Target, a helix-turn-helix (HTH) domain-containing protein from Candidatus Aenigmatarchaeota archaeon: MKNNFRERILELLKSRPDGLTILDISIQLRANRNTITKYIYELSGAGVINQRRIGVAKLCSLSKYARRDK

Starting antibody Fv, with each chain numbered sequentially from its first residue: VH: EVKLQESGPSLVKPSQTLSLTCSVTGDSFSAKAWSWIRQFPGNRLEYMGFVLTETFINYNPSLKSRISITRDTSKNQYYLDLNSVTTEDTAVYYCANFRLQYWGQGTTVTVSS VL: DIELTQSPATLSVTPGNSVSISCRASQSLLDDDGKIRLFWYQQKSHESPRLLIKYASTLESGIPSRFSGSGSGTDFTLSINSVETEDLAVYFCQQGLILPATFGGGTKLEIK

In silico complex, binder last:
Amino acid sequence: MKNNFRERILELLKSRPDGLTILDISIQLRANRNTITKYIYELSGAGVINQRRIGVAKLCSLSKYARRDK
Amino acid sequence: EVKLQESGPSLVKPSQTLSLTCSVTGDSFSAKAWSWIRQFPGNRLEYMGFVLTETFINYNPSLKSRISITRDTSKNQYYLDLNSVTTEDTAVYYCANFRLQYWGQGTTVTVSS
Amino acid sequence: DIELTQSPATLSVTPGNSVSISCRASQSLLDDDGKIRLFWYQQKSHESPRLLIKYASTLESGIPSRFSGSGSGTDFTLSINSVETEDLAVYFCQQGLILPATFGGGTKLEIK
């Protein structure tokens, strides 16, 4: 069965504009952390996701440029 | 190296649909987002939108009712459809990656009777 | 939309002299990740735009070091030190902070 983690990550981050850590994402999607890291690297490299540091945490969020208006 | 190439008709009649294809080589097409930009006579550049997946697409609000951007990952191609064109849609049309780092050479589309 | 205002519209220079091109944004271009989403492009006649400067001040790979960018917030400058005849082009700033991406109106650099 083909996994759609790319779309699931994007949809999750759309609902969480303040961002989530890779650990948070892996827990919420019930997925291996290394798998989520791979997709986060891919999406970040494309410019769709930003990563930023807040204290000790590194948060992933949709770039403002990639966000869909409703 | 990423290479993008636009193709499609150079002349379109008013009220018809302008349809363009961008062919992409040298990159992981299905994993990345791809953009359309146009440049009017007089040099003004307008960003039109991007496609990342079949369900993750964004359009310039000024074009929202007329524009469709789609892709075919089996062909490494993505497409622009612009409906109900007028002479004001006459421009050079560019495809580019999401970060606007790599651009095609552009294709001139003239909307005229 | 974020408006970008470039000045001057046209600039004429003798080779070897230096020039600066201004771009002013209608709002701050600083993103939540600390990056400034301002980019500079060069467009020669009958060519597509070529990226020169990313994130306001970072030189794109393969671009001559005589090009540089500076600024923060809303005010940005592209500088060309010791202009060469090959620098004849129109120069654009572009913001990539908020959709739709927008471009400045362009600055035409003419060589005397």

Structures and binding outcomes alike are computed here; none has been measured.

## Step 1: heavy-chain T53->A

The edit T53->A, in CDR-H2, is predicted to bind worse than the starting design, which therefore remains the parent. In the parent, heavy-chain T53 rests against target E7, on a helix. The model does not place the variant with confidence, so its new contacts cannot be read. The likeliest reason is simply that alanine is smaller and lacks threonine's polar group, leaving less to meet E7.

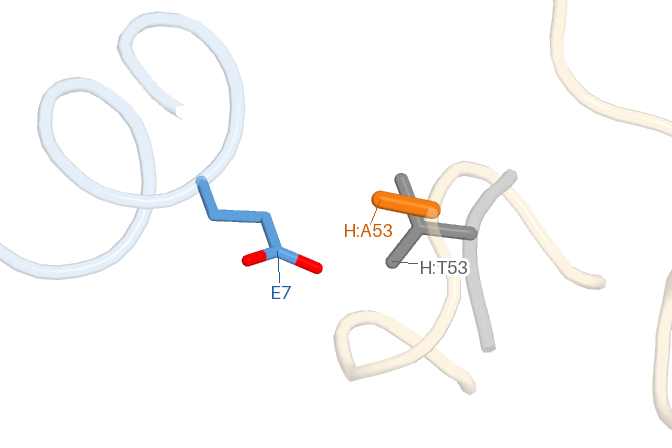
Heavy-chain T53->A, with the old side chain gray, the new one orange and target E7 blue. Each close-up shows one of several predicted models, with close polar atoms joined by dashes; only those that persist from model to model count as bonds in the text.

## Step 2: light-chain L99->A

The edit L99->A, in CDR-L3, leaves predicted affinity about level with the parent, and it is not carried forward. Light-chain L99 lies against the aromatic ring of target Y65, and the smaller alanine still reaches it. Elsewhere, heavy-chain F50 gains contact with Y65, while heavy-chain N58 loses its side-chain hydrogen bond to the backbone of target A66. The shortened side chain is probably tolerated because contact with Y65 survives.

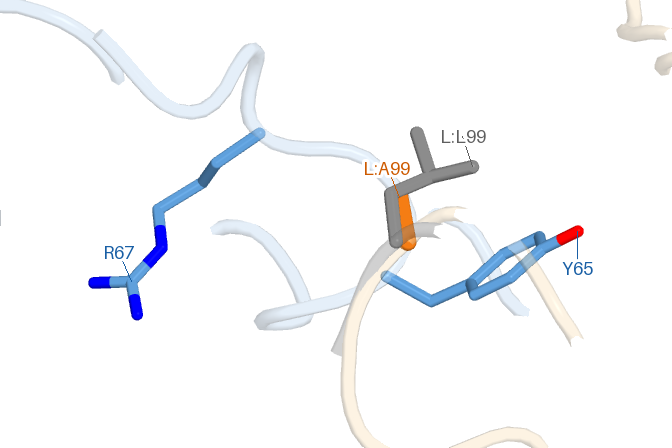
Light-chain L99->A, shown with target Y65 and R67.

## Step 3: light-chain D33->A

The edit D33->A, in CDR-L1, has a negative predicted effect, and the parent stays as it was. Light-chain D33 makes only slight contact with target N50, on a strand, and the variant has no reliable modelled placement. The edit removes a negative charge, but the contacts do not explain why that should matter here.

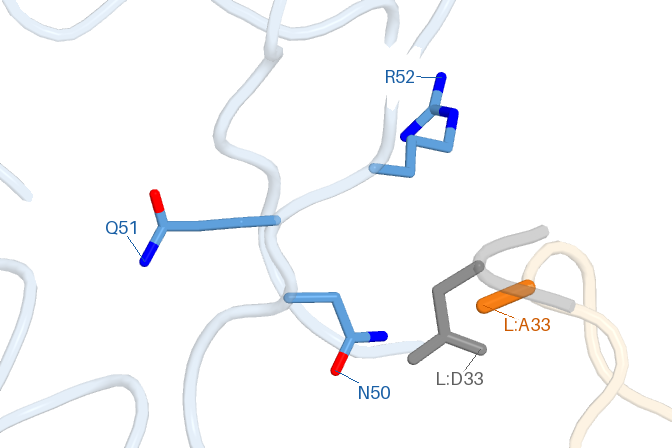
Light-chain D33->A, shown with target N50, Q51 and R52.

## Step 4: heavy-chain F50->L and R99->F, light-chain L97->H

Together, heavy-chain F50->L (CDR-H2), heavy-chain R99->F (CDR-H3) and light-chain L97->H (CDR-L3) rank far lower than the parent by prediction, so none is kept. In the parent, heavy-chain F50 sits against target A66, the R99 side chain hydrogen-bonds to the backbone of target S44 and G45, and light-chain L97 pairs backbone to backbone with target Y65. No replacement is confidently placed. Phenylalanine cannot supply arginine's hydrogen bonds, which may contribute, but the step cannot divide the blame among its edits.

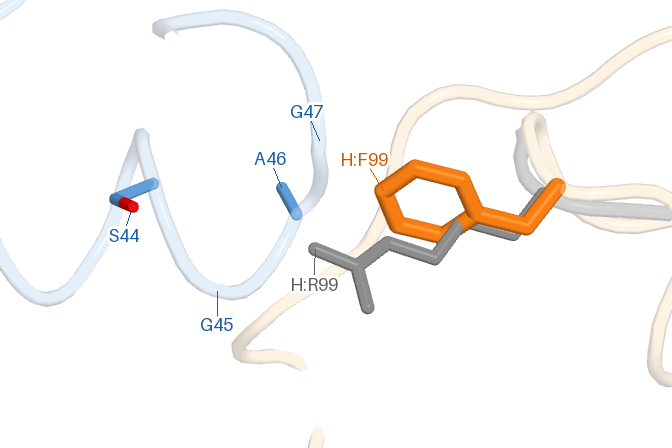
Heavy-chain R99->F, laid onto the earlier design's pose, with target S44, G45, A46 and G47.

## Step 5: heavy-chain R99->A

On its own, the edit R99->A is predicted to be damaging, and the parent keeps its arginine. Alanine cannot make the side-chain hydrogen bonds that heavy-chain R99 offers to the backbone of target S44 and G45, and it is also much smaller. Either loss could account for the drop. The variant's placement is too uncertain to say which matters more.

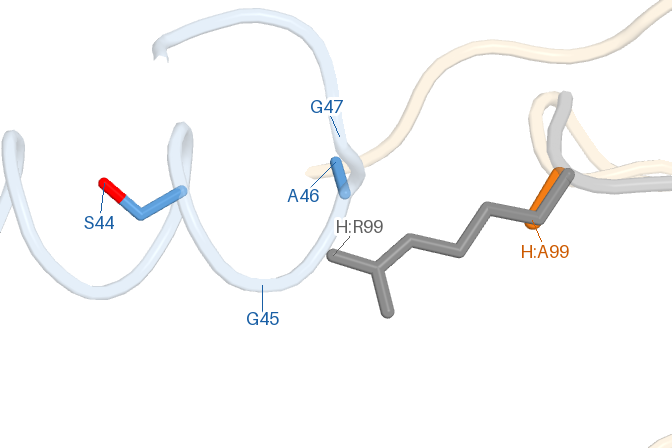
Heavy-chain R99->A, shown with target S44, G45, A46 and G47.

## Step 6: heavy-chain A31->S

The edit A31->S, in CDR-H1, makes no real difference to predicted affinity, and the parent is unchanged. Heavy-chain A31 lightly meets target R6, E42 and A46; serine keeps the slight contacts with R6 and E42 but not the one with A46. Heavy-chain R99 now reaches A46, and the backbone of light-chain A101 gains a hydrogen bond to target Y65. Serine is nearly as small as alanine, which probably explains why the exchange is tolerated.

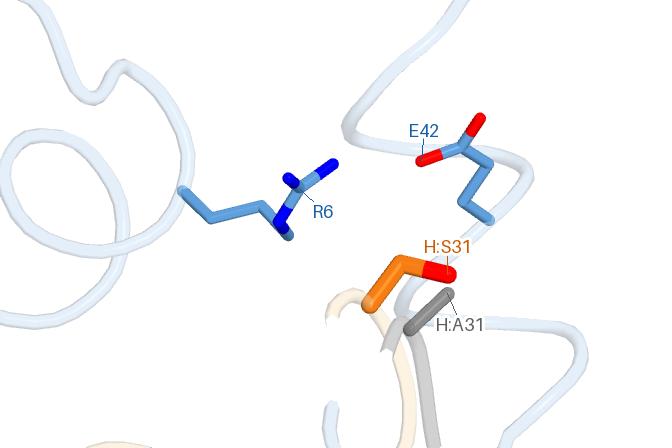
Heavy-chain A31->S, shown with target R6 and E42.

## Step 7: heavy-chain F56->D

The edit F56->D, in CDR-H2, is predicted to bind worse, so phenylalanine stays in the parent. Heavy-chain F56 lies against target L10, L62 and A66, a nonpolar patch. The aspartate is not confidently placed, but a small, negatively charged side chain is a poor substitute for a large aromatic one on such a surface, and that is the probable cause.

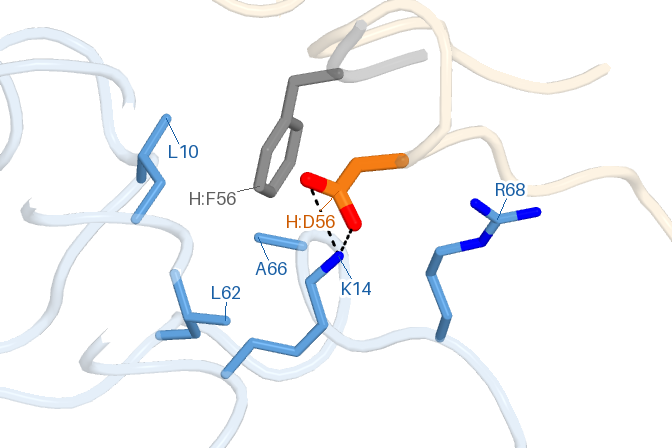
Heavy-chain F56->D, shown with target L10, K14, L62, A66 and R68.

## Step 8: heavy-chain L52->A

With the edit L52->A, in CDR-H2, predicted affinity is higher, and the variant becomes the new parent. Heavy-chain L52 had rested against target L10 and V48; alanine keeps only a light touch on L10. Heavy-chain F56 also gives up its contact with target A66. In return, heavy-chain T55 both contacts and hydrogen-bonds to target E7, and heavy-chain R99 reaches target A46. One reading is that removing bulk lets neighboring residues settle into more useful contacts.

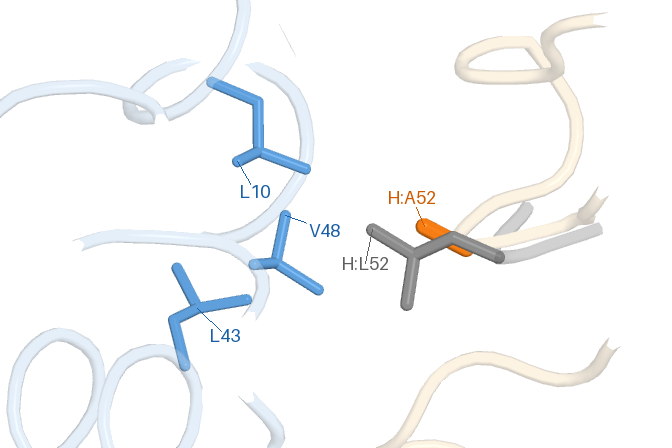
Heavy-chain L52->A, shown with target L10, L43 and V48.

## Step 9: heavy-chain F98->H and R99->V, light-chain L99->A

The combination of heavy-chain F98->H and R99->V, both in CDR-H3, with light-chain L99->A in CDR-L3 is predicted to bind far worse than the parent, and all three edits are dropped. In the parent, heavy-chain F98 meets target G47, V48 and Y65. Heavy-chain R99 hydrogen-bonds through its side chain to the backbone of S44 and G45 and touches A46. Light-chain L99 contacts Y65 and R68, with a backbone hydrogen bond to R68. None of the new residues is reliably placed. Light-chain L99->A was neutral alone in the starting design, so the loss may come from the other edits or from the combination.

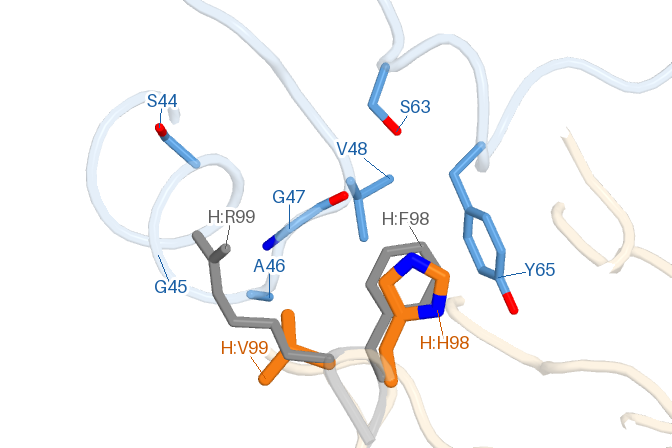
Heavy-chain F98->H and R99->V, shown with target S44, G45, A46, G47, V48, S63 and Y65.

## Step 10: heavy-chain T53->A, N58->Q and F98->H

Heavy-chain T53->A and N58->Q, in CDR-H2, and F98->H, in CDR-H3, are together predicted to be advantageous, and all three enter the parent. A53 now contacts target R6 as well as E7. Q58 only grazes A66, R67 and R68, without the hydrogen bond N58 made to the backbone of A66. H98 stays against G47 and Y65 but leaves V48. The backbones of heavy-chain S30, A31 and K32 gain hydrogen bonds to target R6, while light-chain A101 loses its backbone bond to Y65.

The new bonds to R6 may underlie the gain, but no single edit can claim it. T53->A ranked lower alone in the starting design, so its effect may depend on its surroundings, or its partners may outweigh it.

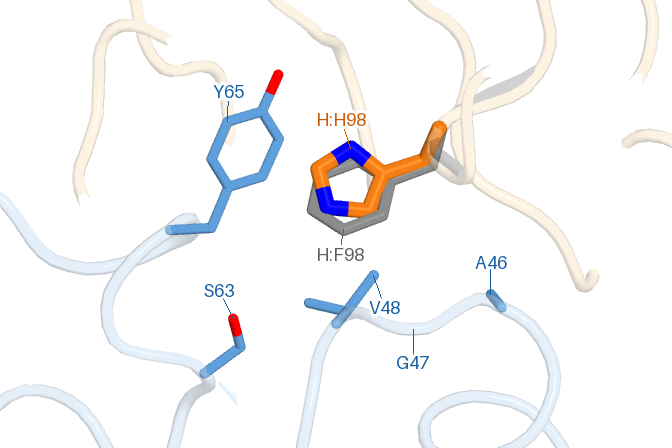
Heavy-chain F98->H, shown with target A46, G47, V48, S63 and Y65.

## Step 11: light-chain L97->R

The edit L97->R, in CDR-L3, ranks lower than the parent by prediction and is not kept. Light-chain L97 contacts target K64 while pairing backbone to backbone with target Y65. Arginine preserves the backbone pairing but brings a positive charge close to the positively charged K64, and that repulsion is the likely cost. Heavy-chain E54 also comes near target E7, another pair of like charges.

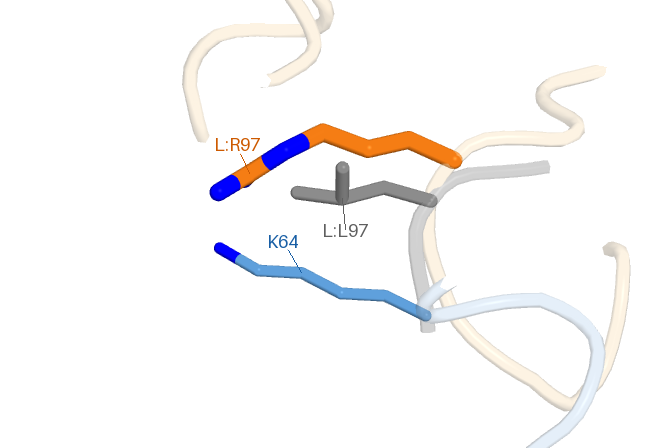
Light-chain L97->R, shown with target K64.

## Step 12: heavy-chain A53->G

The edit A53->G, in CDR-H2, is predicted to be severely damaging, and A53 remains in the parent. Alanine touches target R6 and E7; glycine, with no side chain, scarcely meets E7. The backbones of heavy-chain A31 and K32 lose their hydrogen bonds to R6, and K32 leaves target A46. A new contact between heavy-chain F50 and target Y65 does not compensate. Glycine's lack of a side chain, and the flexibility that brings, may explain the disruption.

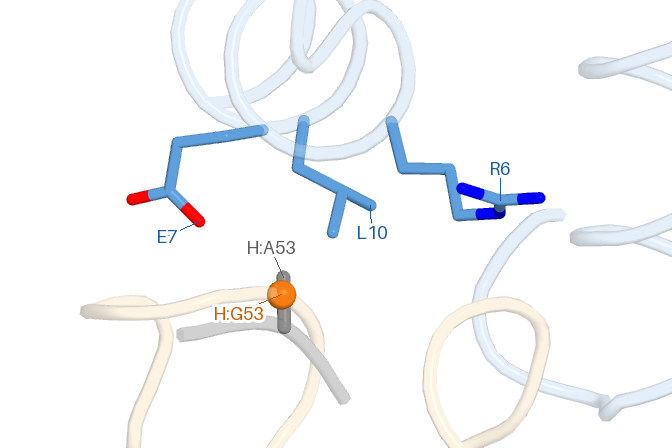
Heavy-chain A53->G, shown with target R6, E7 and L10.

## Step 13: heavy-chain K32->G

The edit K32->G, in CDR-H1, has a positive predicted effect and is carried into the parent. Heavy-chain K32 contacts target A46, and its backbone hydrogen-bonds to target R6. Glycine gives up the contact with A46 but keeps the backbone bond. Heavy-chain E54 loses a backbone hydrogen bond to target E7. A possible benefit is the removal of lysine's positive charge from the neighborhood of positively charged R6.

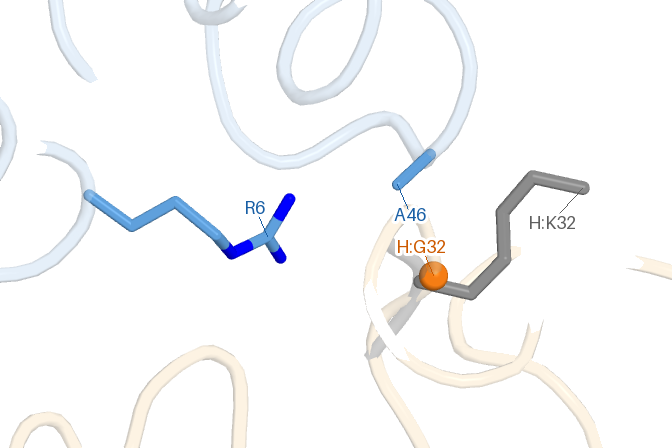
Heavy-chain K32->G, shown with target R6 and A46.

## Step 14: heavy-chain R99->V

The edit R99->V, in CDR-H3, is predicted to be tolerated, with affinity about equal to the parent's, and the parent keeps arginine. Valine loses the side-chain hydrogen bonds to the backbone of target S44 and G45, retaining light contact with A46 and G47 and adding Y65. Heavy-chain H98 gains hydrogen bonds to Y65 through both its backbone and its side chain, but leaves V48; heavy-chain Y47 leaves Y65, and light-chain D32 meets target R52. These new contacts may offset what arginine supplied.

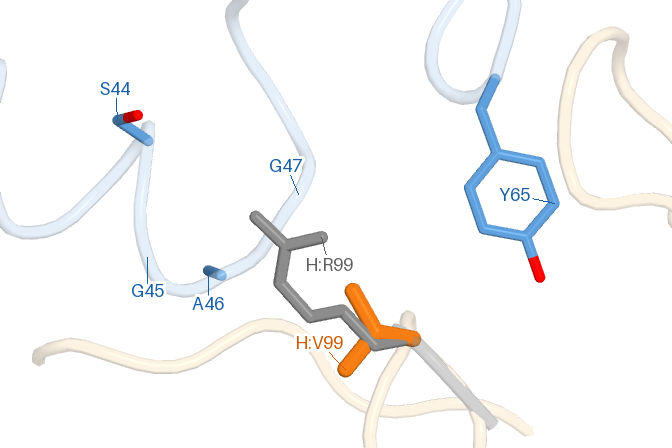
Heavy-chain R99->V, shown with target S44, G45, A46, G47 and Y65.

## Step 15: heavy-chain A31->L

The edit A31->L, in CDR-H1, is predicted to bind worse, leaving A31 in the parent. Leucine keeps the backbone hydrogen bond to target R6 and the contact with target E42, while heavy-chain H98 loses V48. The probable difficulty is size and polarity: a bulky nonpolar side chain has little to gain beside a charged glutamate.

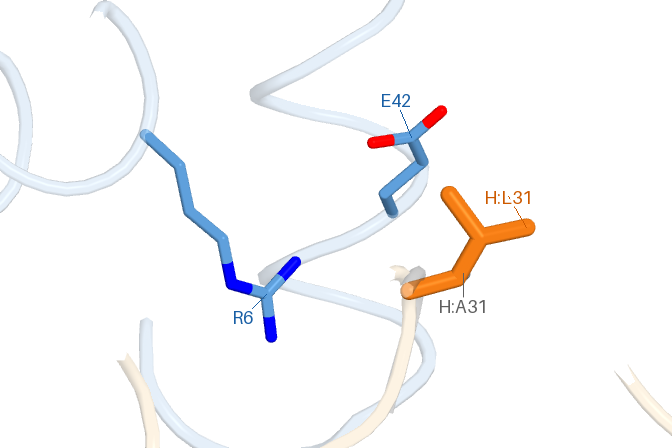
Heavy-chain A31->L, shown with target R6 and E42.

## Step 16: heavy-chain G32->A

The edit G32->A, in CDR-H1, lowers predicted affinity, so G32 stays. Alanine lightly touches target A46, but the backbone hydrogen bonds from positions 31 and 32 to target R6 disappear, and heavy-chain H98 leaves V48. Heavy-chain E54 regains a backbone bond to target E7. Even one added methyl group seems to disturb the approach to R6.

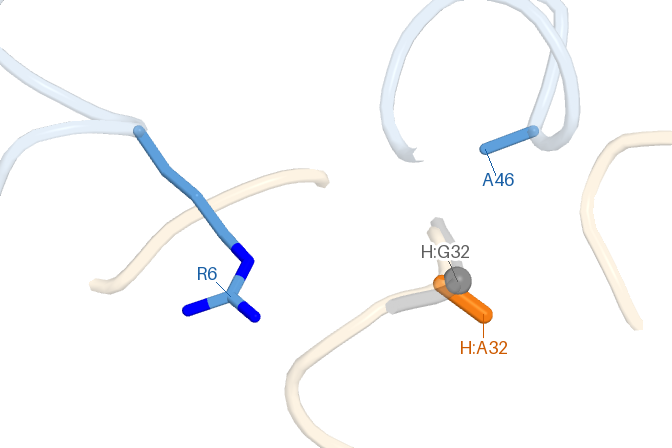
Heavy-chain G32->A, shown with target R6 and A46.

## The final design

The best design is the parent left after step 13. It carries heavy-chain K32->G, L52->A, T53->A, N58->Q and F98->H, and is predicted to bind far better than the start. Its modelled interface is moderately confident.

Final design: VH: EVKLQESGPSLVKPSQTLSLTCSVTGDSFSAGAWSWIRQFPGNRLEYMGFVAAETFIQYNPSLKSRISITRDTSKNQYYLDLNSVTTEDTAVYYCANHRLQYWGQGTTVTVSS VL: DIELTQSPATLSVTPGNSVSISCRASQSLLDDDGKIRLFWYQQKSHESPRLLIKYASTLESGIPSRFSGSGSGTDFTLSINSVETEDLAVYFCQQGLILPATFGGGTKLEIK

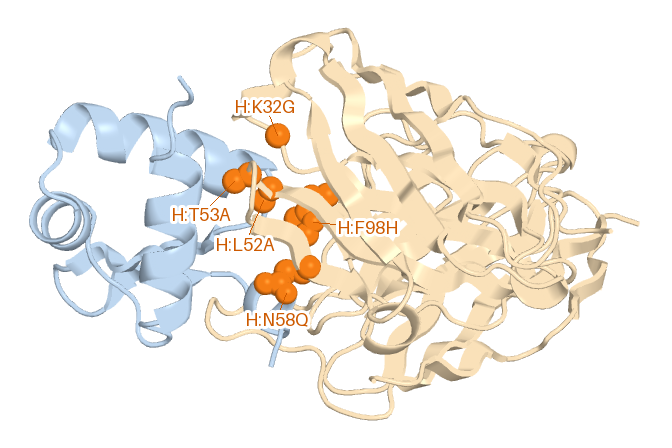
The whole final complex, with the target pale blue, the binder pale orange and the side chains that differ from the start shown as orange spheres.

## What this target wants from a binder

Around target R6 and E7, the predictions favor a compact heavy-chain surface whose backbone can come close. Position 32 does best as glycine, ahead of lysine and alanine. Position 31 accepts alanine or serine but not leucine. Position 52 favors alanine over leucine. Position 53 needs caution: alanine lost to threonine alone, yet belongs to a favorable combination, and glycine is strongly disfavored there. Heavy-chain T55 adds hydrogen bonds to E7.

The nonpolar patch around target L10 and L62 calls for a large aromatic side chain, supplied by heavy-chain F56; aspartate is disfavored.

At the target's S44 to V48 turn, heavy-chain R99 can hydrogen-bond to the backbone, but valine does about as well in the later parent, so those bonds are not shown to be essential. Alanine did worse in the starting design. Heavy-chain H98 suits the final design, though histidine there has appeared in both a favorable and a very unfavorable combination.

Near target K64 and Y65, light-chain L97 should stay nonpolar rather than become arginine, while light-chain D32 offers K64 an opposite charge. Light-chain L99 can shrink to alanine without a predicted loss when changed alone in the starting design. Light-chain D33 is best kept, for reasons the contacts leave open.

Overall, the predictions favor small side chains near R6, an aromatic one over L10 and L62, and no added positive charge beside K64.